# Mutating a nanobody against a bacterial DUF968 domain-containing protein

Target, a bacterial DUF968 domain-containing protein: MTKAEREHLSRVVALGCIVCRQLGHGETPAELHHVRSGRGIAQRADNFSVIPLCHQHHRNGGHGVAIHAGRQTWEQIFGAELELLQTNLELGGSA

Starting nanobody, numbered sequentially along the chain: QVQLQESGGGLVQAGGSLRLSCAASGNTSGLNSMGWYRQAPGKEREFVAAIFRSGYPDYADSVKGRFTISRDNAKNTVYLQMNSLKPEDTAVYYCASNGQKYWGQGTQVTVSS

Backbone model:
């Protein structure tokens, strides 16, 4: 992992879970979720295409709450991965 | 470029109701969350309610059961129905979108005892 990748990942998690933040919950500790939209099964994850999700919204919250429990339903509720990627970059990079 | 315009503020007696509206205009295709924050004199701005494009809502504990957020995606407008108003609800109410990226100018709500 390059220095640029490590610095990017640190900036991504600094704002906390992007879902919780959009709901006004403040900064909820986040895990890194590599965006899968537009990628094939064999494609490598891109360390610049990550969104921060708390444990509940990432893996633990079940169908309609955690993205890993059903991405399509999750995206219908909270927004597309690529939309949230852009939103997080804009929030984190805003001066 | 998104503009947010609030309306519906005013003076109301305690126990009364008001309905705030926030209309978004400009390049609105990327809007996802919309919501309301408020700031009373001498206090920090605080979260009130938010709603995703899907209709999924959330509320601050202090307003649950009294305030209802709703949304008309065709009009790019979000509403806040405020019932059982208290003097403590007196504040400037701001519309915000996409995790606080865009802000309106604010509308005053004053609740008299």
């Amino acid at each position: 992992m390059t220095k640029a990748e490590r610095e990017h990942l640190s900036r991504v998690v600094a704002l906390g879970c992007i879902v919780c933040r959009q709901l006004g919950h403040g900064e909820t500790p986040a895990e890194l979720h590599h965006v899968r939209s537009g990628r094939g099964i064999a494609q490598r994850a891109d360390n610049f295409s990550v969104i921060p999700l708390c444990h509940q919204h990432h893996r633990n919250g079940g169908h309609g709450v955690a993205i890993h429990a059903g991405r399509q339903t999750w995206e219908q509720i909270f927004g597309a991965e690529l939309e949230l990627l852009q939103t997080n970059l804009e929030l984190g990079g805003s001066a | 470029q998104v503009q947010l315009q609030e309306s519906g503020g005013g003076l109301v007696q305690a126990g009364g109701s008001l309905r705030l509206s926030c209309a978004a205009s400009g390049n609105t295709s990327g809007l996802n969350s919309m919501g309301w924050y408020r700031q009373a004199p001498g206090k920090e701005r605080e979260f009130v309610a938010a709603i995703f494009r899907s209709g999924y809502p959330d509320y601050a504990d202090s307003v649950k059961g009294r305030f209802t957020i709703s949304r008309d995606n065709a009009k790019n407008t979000v509403y806040l129905q405020m019932n059982s108003l208290k003097p403590e609800d007196t504040a400037v109410y701001y519309c915000a979108s996409n995790g606080q990226k865009y802000w309106g100018q604010g509308t005053q709500v004053t609740v008299s005892s």

All structures and outcomes here are computed predictions, with no affinity measurements behind them.

## Mutant 1

What happens when the binder takes G30N in CDR1, plus Q100D and K101R in CDR3? The calculation favors this mutant, and it becomes the working design.

Gly30 and Gln100 had no lasting contacts. Now Asn30 hydrogen-bonds to target Thr87 and Glu90, and Asp100 forms a salt bridge with target Arg21. Arg101 trades the lysine's salt bridge with Glu90 for a hydrogen bond to its backbone and contact with target Leu91. The added polar pairings plausibly help, though no single mutation can take the credit.

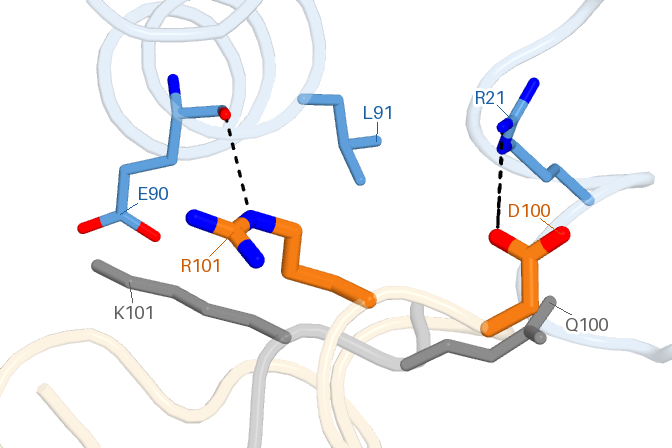
K101R and Q100D near target Arg21, Glu90 and Leu91, with old side chains gray, new ones orange and target residues blue. Only one of the repeated predictions is pictured each time, with dashes for its possible hydrogen bonds; the text counts only contacts that most of the models share.

## Mutant 2

How does N30G fare alongside S33E, both in CDR1? It ranks far lower than the working design, which stays.

No reliable pose emerges. Glycine cannot supply Asn30's side-chain bonds, but the starting design managed with it. That casts suspicion on Glu33, a larger, charged replacement for a serine that hydrogen-bonded to target Gln22.

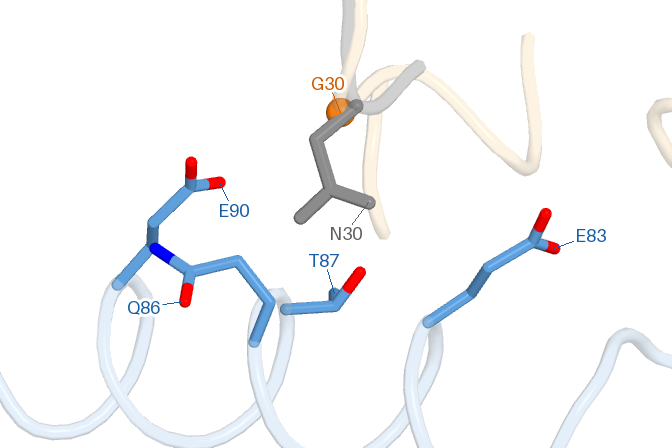
N30G overlaid on the earlier pose, near target Gln86, Thr87 and Glu90.

## Mutant 3

What about A50V and D58Y in CDR2? The predicted effect is positive, and both are carried forward.

Ala50 and Asp58 only grazed the target. Val50 now rests against target Leu23, and Tyr58 against Leu23 and Phe78. Larger, less polar side chains probably cover this hydrophobic patch better. Binder Ser54 also gains a hydrogen bond to the backbone of target Gln76.

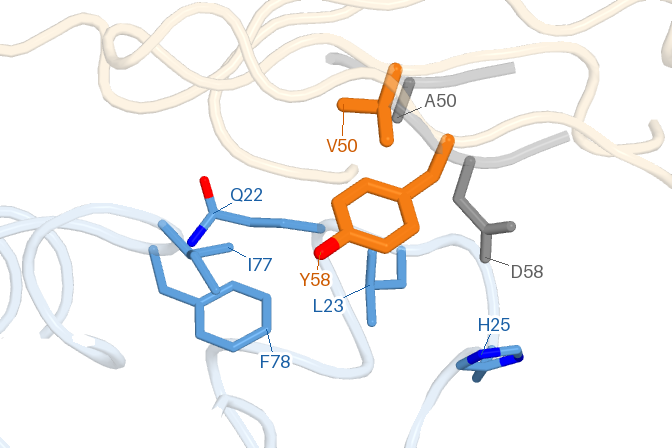
D58Y and A50V near target Leu23, His25 and Phe78.

## Mutant 4

Suppose we combine F52L in CDR2 with D100N and R101Q? The calculation strongly disfavors the mutant, so we discard it.

The complex cannot be modelled with confidence. Phe52 had lain against target Gln22, Leu23 and Phe78, a surface leucine may cover less well. Neutral Asn100 also cannot form the salt bridge to target Arg21, and Gln101 is shorter than the arginine that reached target Leu91. Any of these could matter.

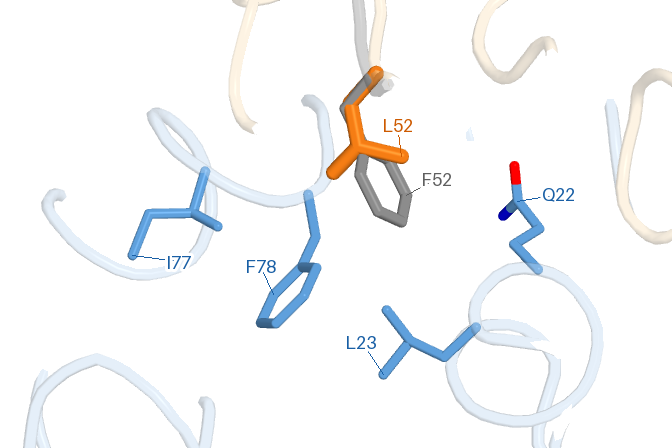
F52L overlaid on the earlier pose, near target Gln22, Leu23 and Phe78.

## Mutant 5

Where do N32H in CDR1 and F52I leave us? Far lower in the ranking, so neither is kept.

The binder's placement is again uncertain. Asn32 had hydrogen-bonded to both target Gln22 and the Phe78 backbone, a geometry histidine may not reproduce. Branched isoleucine, meanwhile, lacks the flat face of binder Phe52.

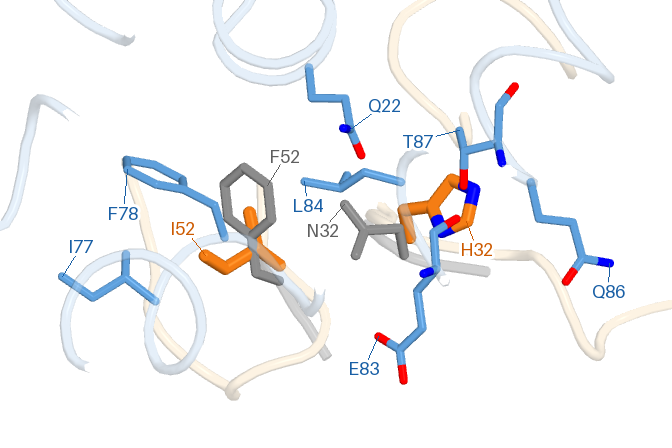
N32H and F52I overlaid on the earlier pose, near target Gln22, Ile77 and Phe78.

## Mutant 6

What if only CDR3 changes, through D100V and R101K? The predicted effect is negative, and the working design stands.

Lys101 keeps the arginine's contacts with the target's Glu90 backbone and Leu91. Val100, however, gives up the salt bridge to target Arg21 and finds no replacement, making the lost charge pair the likelier cause.

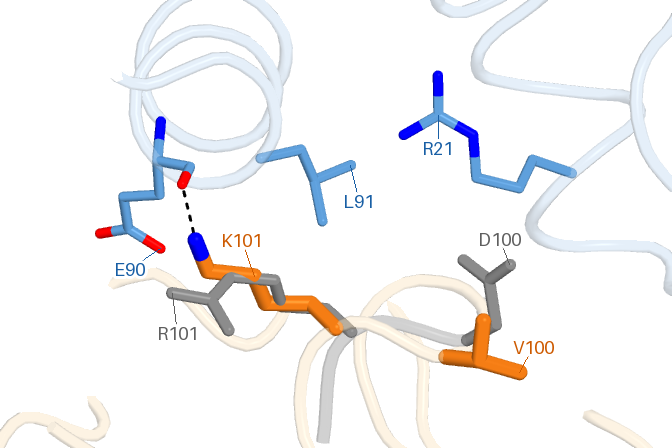
R101K and D100V near target Arg21, Glu90 and Leu91.

## Mutant 7

How does the calculation treat N32R with R101Y? It disfavors them heavily, and both are dropped.

Arg32 reaches target Glu83, Leu84 and Thr87 but abandons asparagine's bonds to Gln22 and Phe78. Tyr101 leans on target Glu90, losing the backbone bond and the Leu91 contact. The new contacts apparently do not make up for the old.

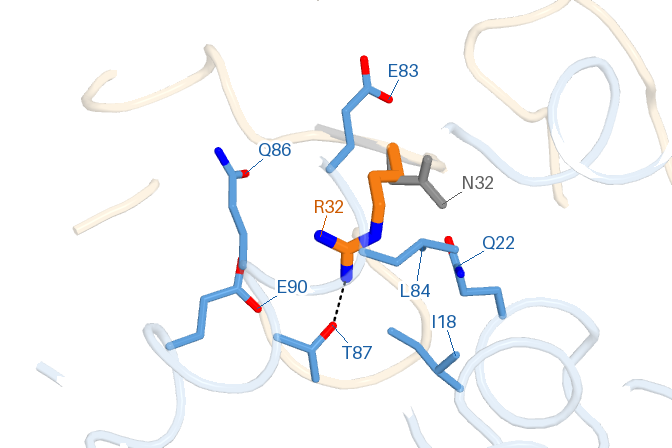
N32R near target Gln22, Glu83, Leu84 and Thr87.

## Mutant 8

What comes of N30Y, F52L and Y56I together? This mutant ranks far lower and is set aside.

It yields no trustworthy pose. The mutations remove Asn30's side-chain amide beside target Thr87 and two CDR2 rings, Phe52 and Tyr56, the latter a partner of target Ile77. Position 52 is a recurring suspect, but it never changes alone.

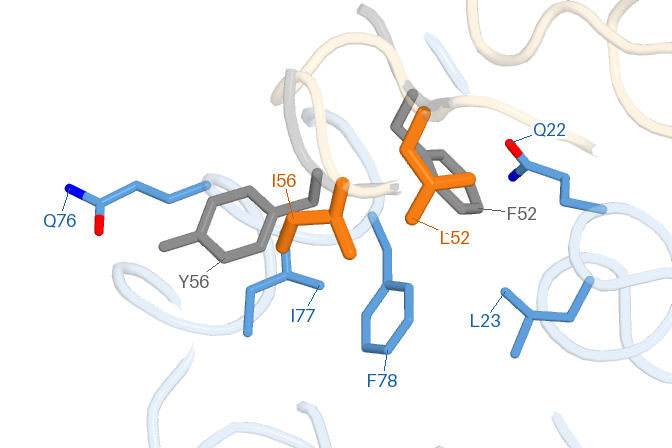
F52L and Y56I near target Leu23, Ile77 and Phe78.

## Mutant 9

And Y58D paired with N98P in CDR3? The predicted effect is strongly negative, so the working design is unchanged.

Asp58 hydrogen-bonds to target His25 but leaves Leu23 and Phe78. Pro98 touches target Gln22, whereas Asn98 touched Thr87, and binder Phe47 loses hold of Leu23. Proline may reshape the loop while aspartate uncovers the hydrophobic patch.

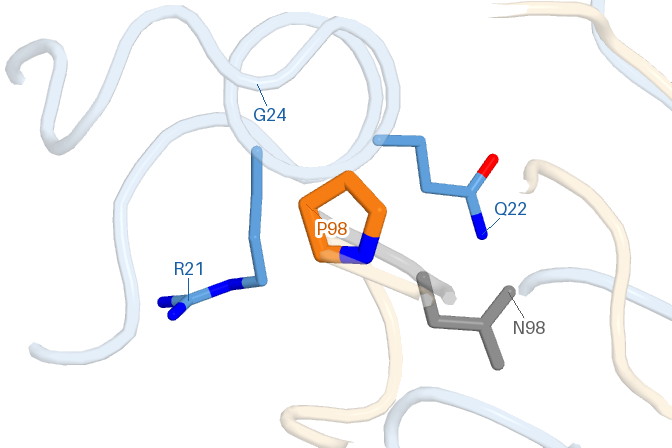
N98P near target Arg21, Gln22 and Gly24, with the earlier binder overlaid on the new pose.

## Mutant 10

What do L31I in CDR1 and Y58F do? The mutant ranks higher and becomes the working design.

Binder residue 31 makes no persistent target contact in either form. Phe58 keeps target Leu23 and Phe78 and adds Ile77, while framework Tyr37 comes against target Gly24. Shedding the hydroxyl may let the ring settle further into the patch, although Ile31 could contribute indirectly.

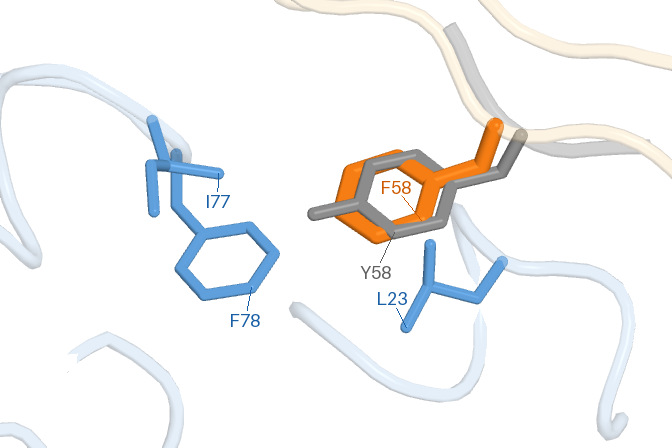
Y58F near target Leu23, Ile77 and Phe78.

## Mutant 11

How do S33A, V50A and F58D compare? They are strongly disfavored, and we keep none.

All three still touch the target. But Ala33 lacks serine's hydrogen bond to target Gln22, Ala50 offers target Leu23 less surface, and Asp58 exchanges target Ile77 and Phe78 for a bond to His25. As in mutant 9, that bond seems a poor substitute for an aromatic ring.

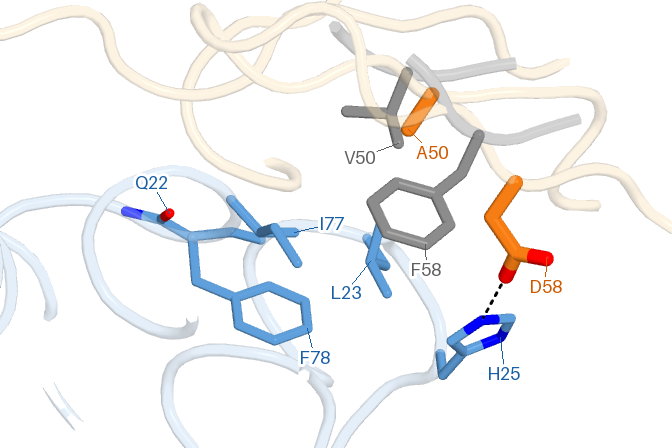
F58D and V50A near target Leu23, His25, Ile77 and Phe78.

## Mutant 12

What follows from F52Y and S54P in CDR2? A far lower rank, leaving the working design in place.

No dependable complex is predicted. Tyrosine keeps the ring at 52, but its hydroxyl may crowd the site. Proline has neither a hydroxyl nor a backbone NH, so it probably cannot maintain Ser54's bonds to the backbone of target Gln76 and Ile77.

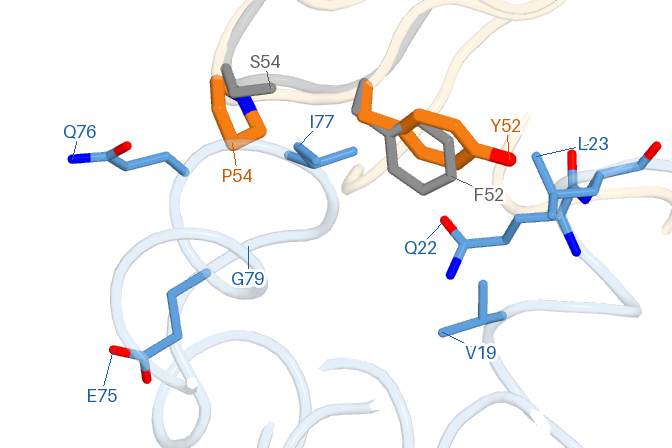
F52Y and S54P overlaid on the earlier pose, near target Gln22, Leu23, Gln76 and Ile77.

## Mutant 13

Where does S33V with D100R land? The predicted effect is sharply negative, and the pair is discarded.

The pose is unresolved, so we reason from the old contacts. Valine lacks the hydroxyl Ser33 offered target Gln22, and Arg100 would put a positive charge beside target Arg21, turning attraction into likely repulsion.

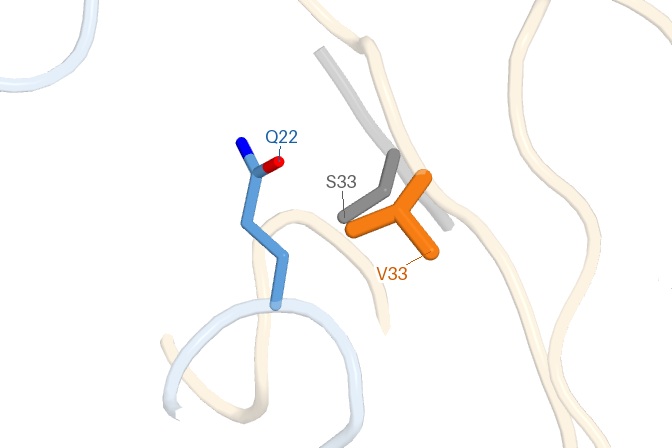
S33V near target Gln22.

## Mutant 14

What if CDR2 takes Y56L and F58Y? The calculation disfavors this, so Tyr56 and Phe58 remain.

Leu56 still meets target Ile77, but Tyr58 holds only target Leu23, losing Ile77 and Phe78. Binder Tyr37 also parts from target Gly24. This echoes mutant 10 in suggesting phenylalanine fits better, though Leu56 may share the blame.

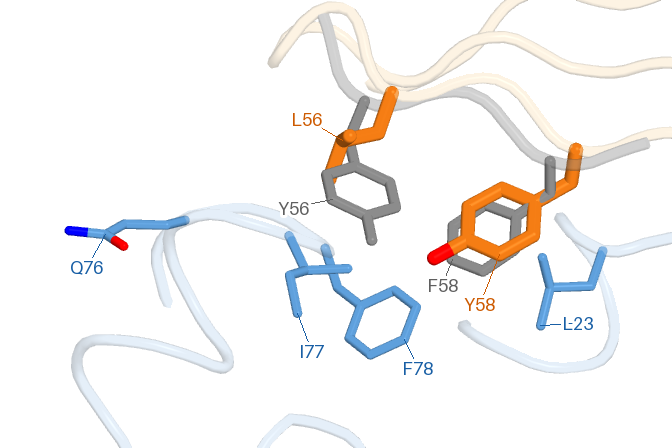
F58Y and Y56L near target Leu23, Ile77 and Phe78.

## Mutant 15

How does N32H fare with V50Q? It ranks far lower, and neither mutation survives.

The model cannot place the binder convincingly. Histidine again replaces the asparagine linking target Gln22 and Phe78, while Gln50 brings a long polar side chain to where valine met target Leu23. Either could disturb the fit.

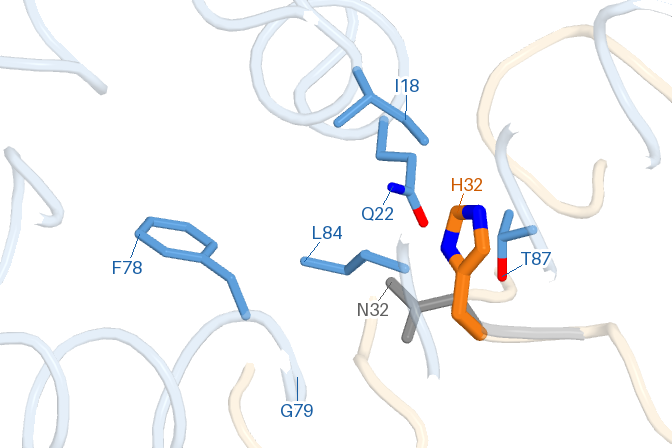
N32H overlaid on the earlier pose, near target Gln22, Phe78 and Leu84.

## Mutant 16

What about two threonines in CDR2, S54T and P57T? The calculation favors them, and both join the working design.

Thr54 preserves serine's bonds to the backbone of target Gln76 and Ile77 and also nestles against both residues, plausibly through its extra methyl group. Binder Tyr56 gains contact with Gln76. Residue 57 stays clear of lasting target contacts, so any contribution is probably through loop shape.

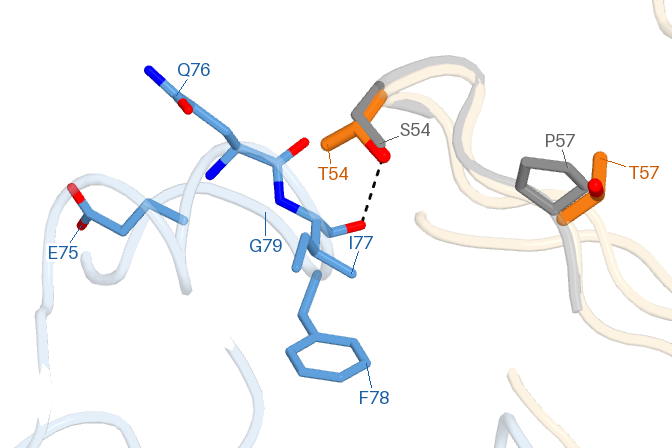
S54T and P57T near target Gln76 and Ile77.

## Mutant 17

What results from N32Y, T54S and D100L? The predicted effect is strongly negative, and the working design holds.

No credible pose is found. Serine at 54 served in earlier designs, so the likelier causes are bulky Tyr32, replacing the link to target Gln22 and Phe78, and Leu100, which cannot pair with target Arg21.

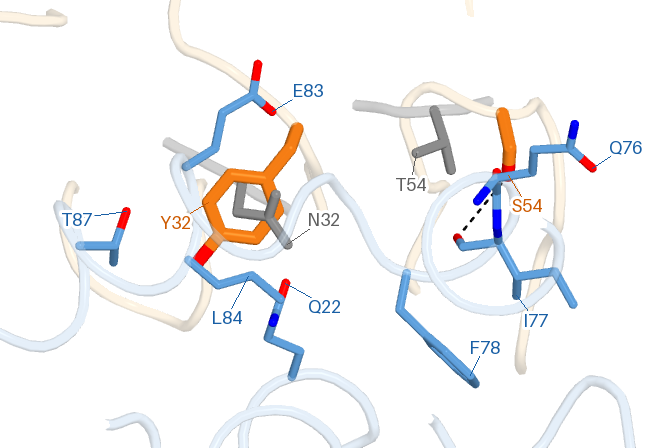
N32Y and T54S near target Gln22, Gln76, Ile77 and Phe78.

## What the target wants

The best design is mutant 16, which ranks far higher than the start and has a confidently predicted interface. It carries G30N, L31I, A50V, S54T, P57T, D58F, Q100D and K101R.

Its sequence is: QVQLQESGGGLVQAGGSLRLSCAASGNTSNINSMGWYRQAPGKEREFVAVIFRTGYTFYADSVKGRFTISRDNAKNTVYLQMNSLKPEDTAVYYCASNGDRYWGQGTQVTVSS

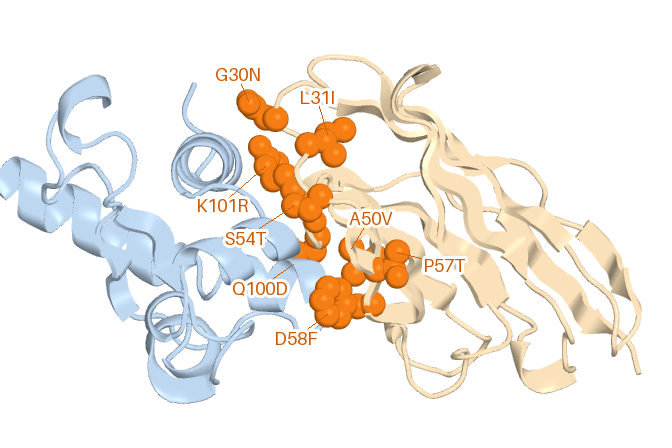
The final complex, with the target pale blue, the binder pale orange and side chains that differ from the start as orange spheres.

The predictions favor aromatic cover for the target's Leu23, Ile77 and Phe78, supplied by binder Phe52, Phe58 and Tyr56, with framework Phe47 and Tyr37 beside target Gly24. A small hydrophobic residue suits binder position 50.

Around this patch, they favor compact hydrogen-bonding side chains: binder Asn32 and Ser33 for target Gln22, and Thr54 for the backbone of target Gln76 and Ile77. Complementary charges complete the interface, with binder Asp100 facing target Arg21 and binder Arg53 facing target Glu83. Binder position 101 reaches target Leu91 with a long side chain, arginine in the best design.

The predictions argue against replacing Phe52, enlarging Asn32, losing the hydroxyl at 33 or the negative charge at 100, returning aspartate to 58, and placing proline at 54 or 98. Because every mutant changes several residues, these preferences remain inferences from combinations.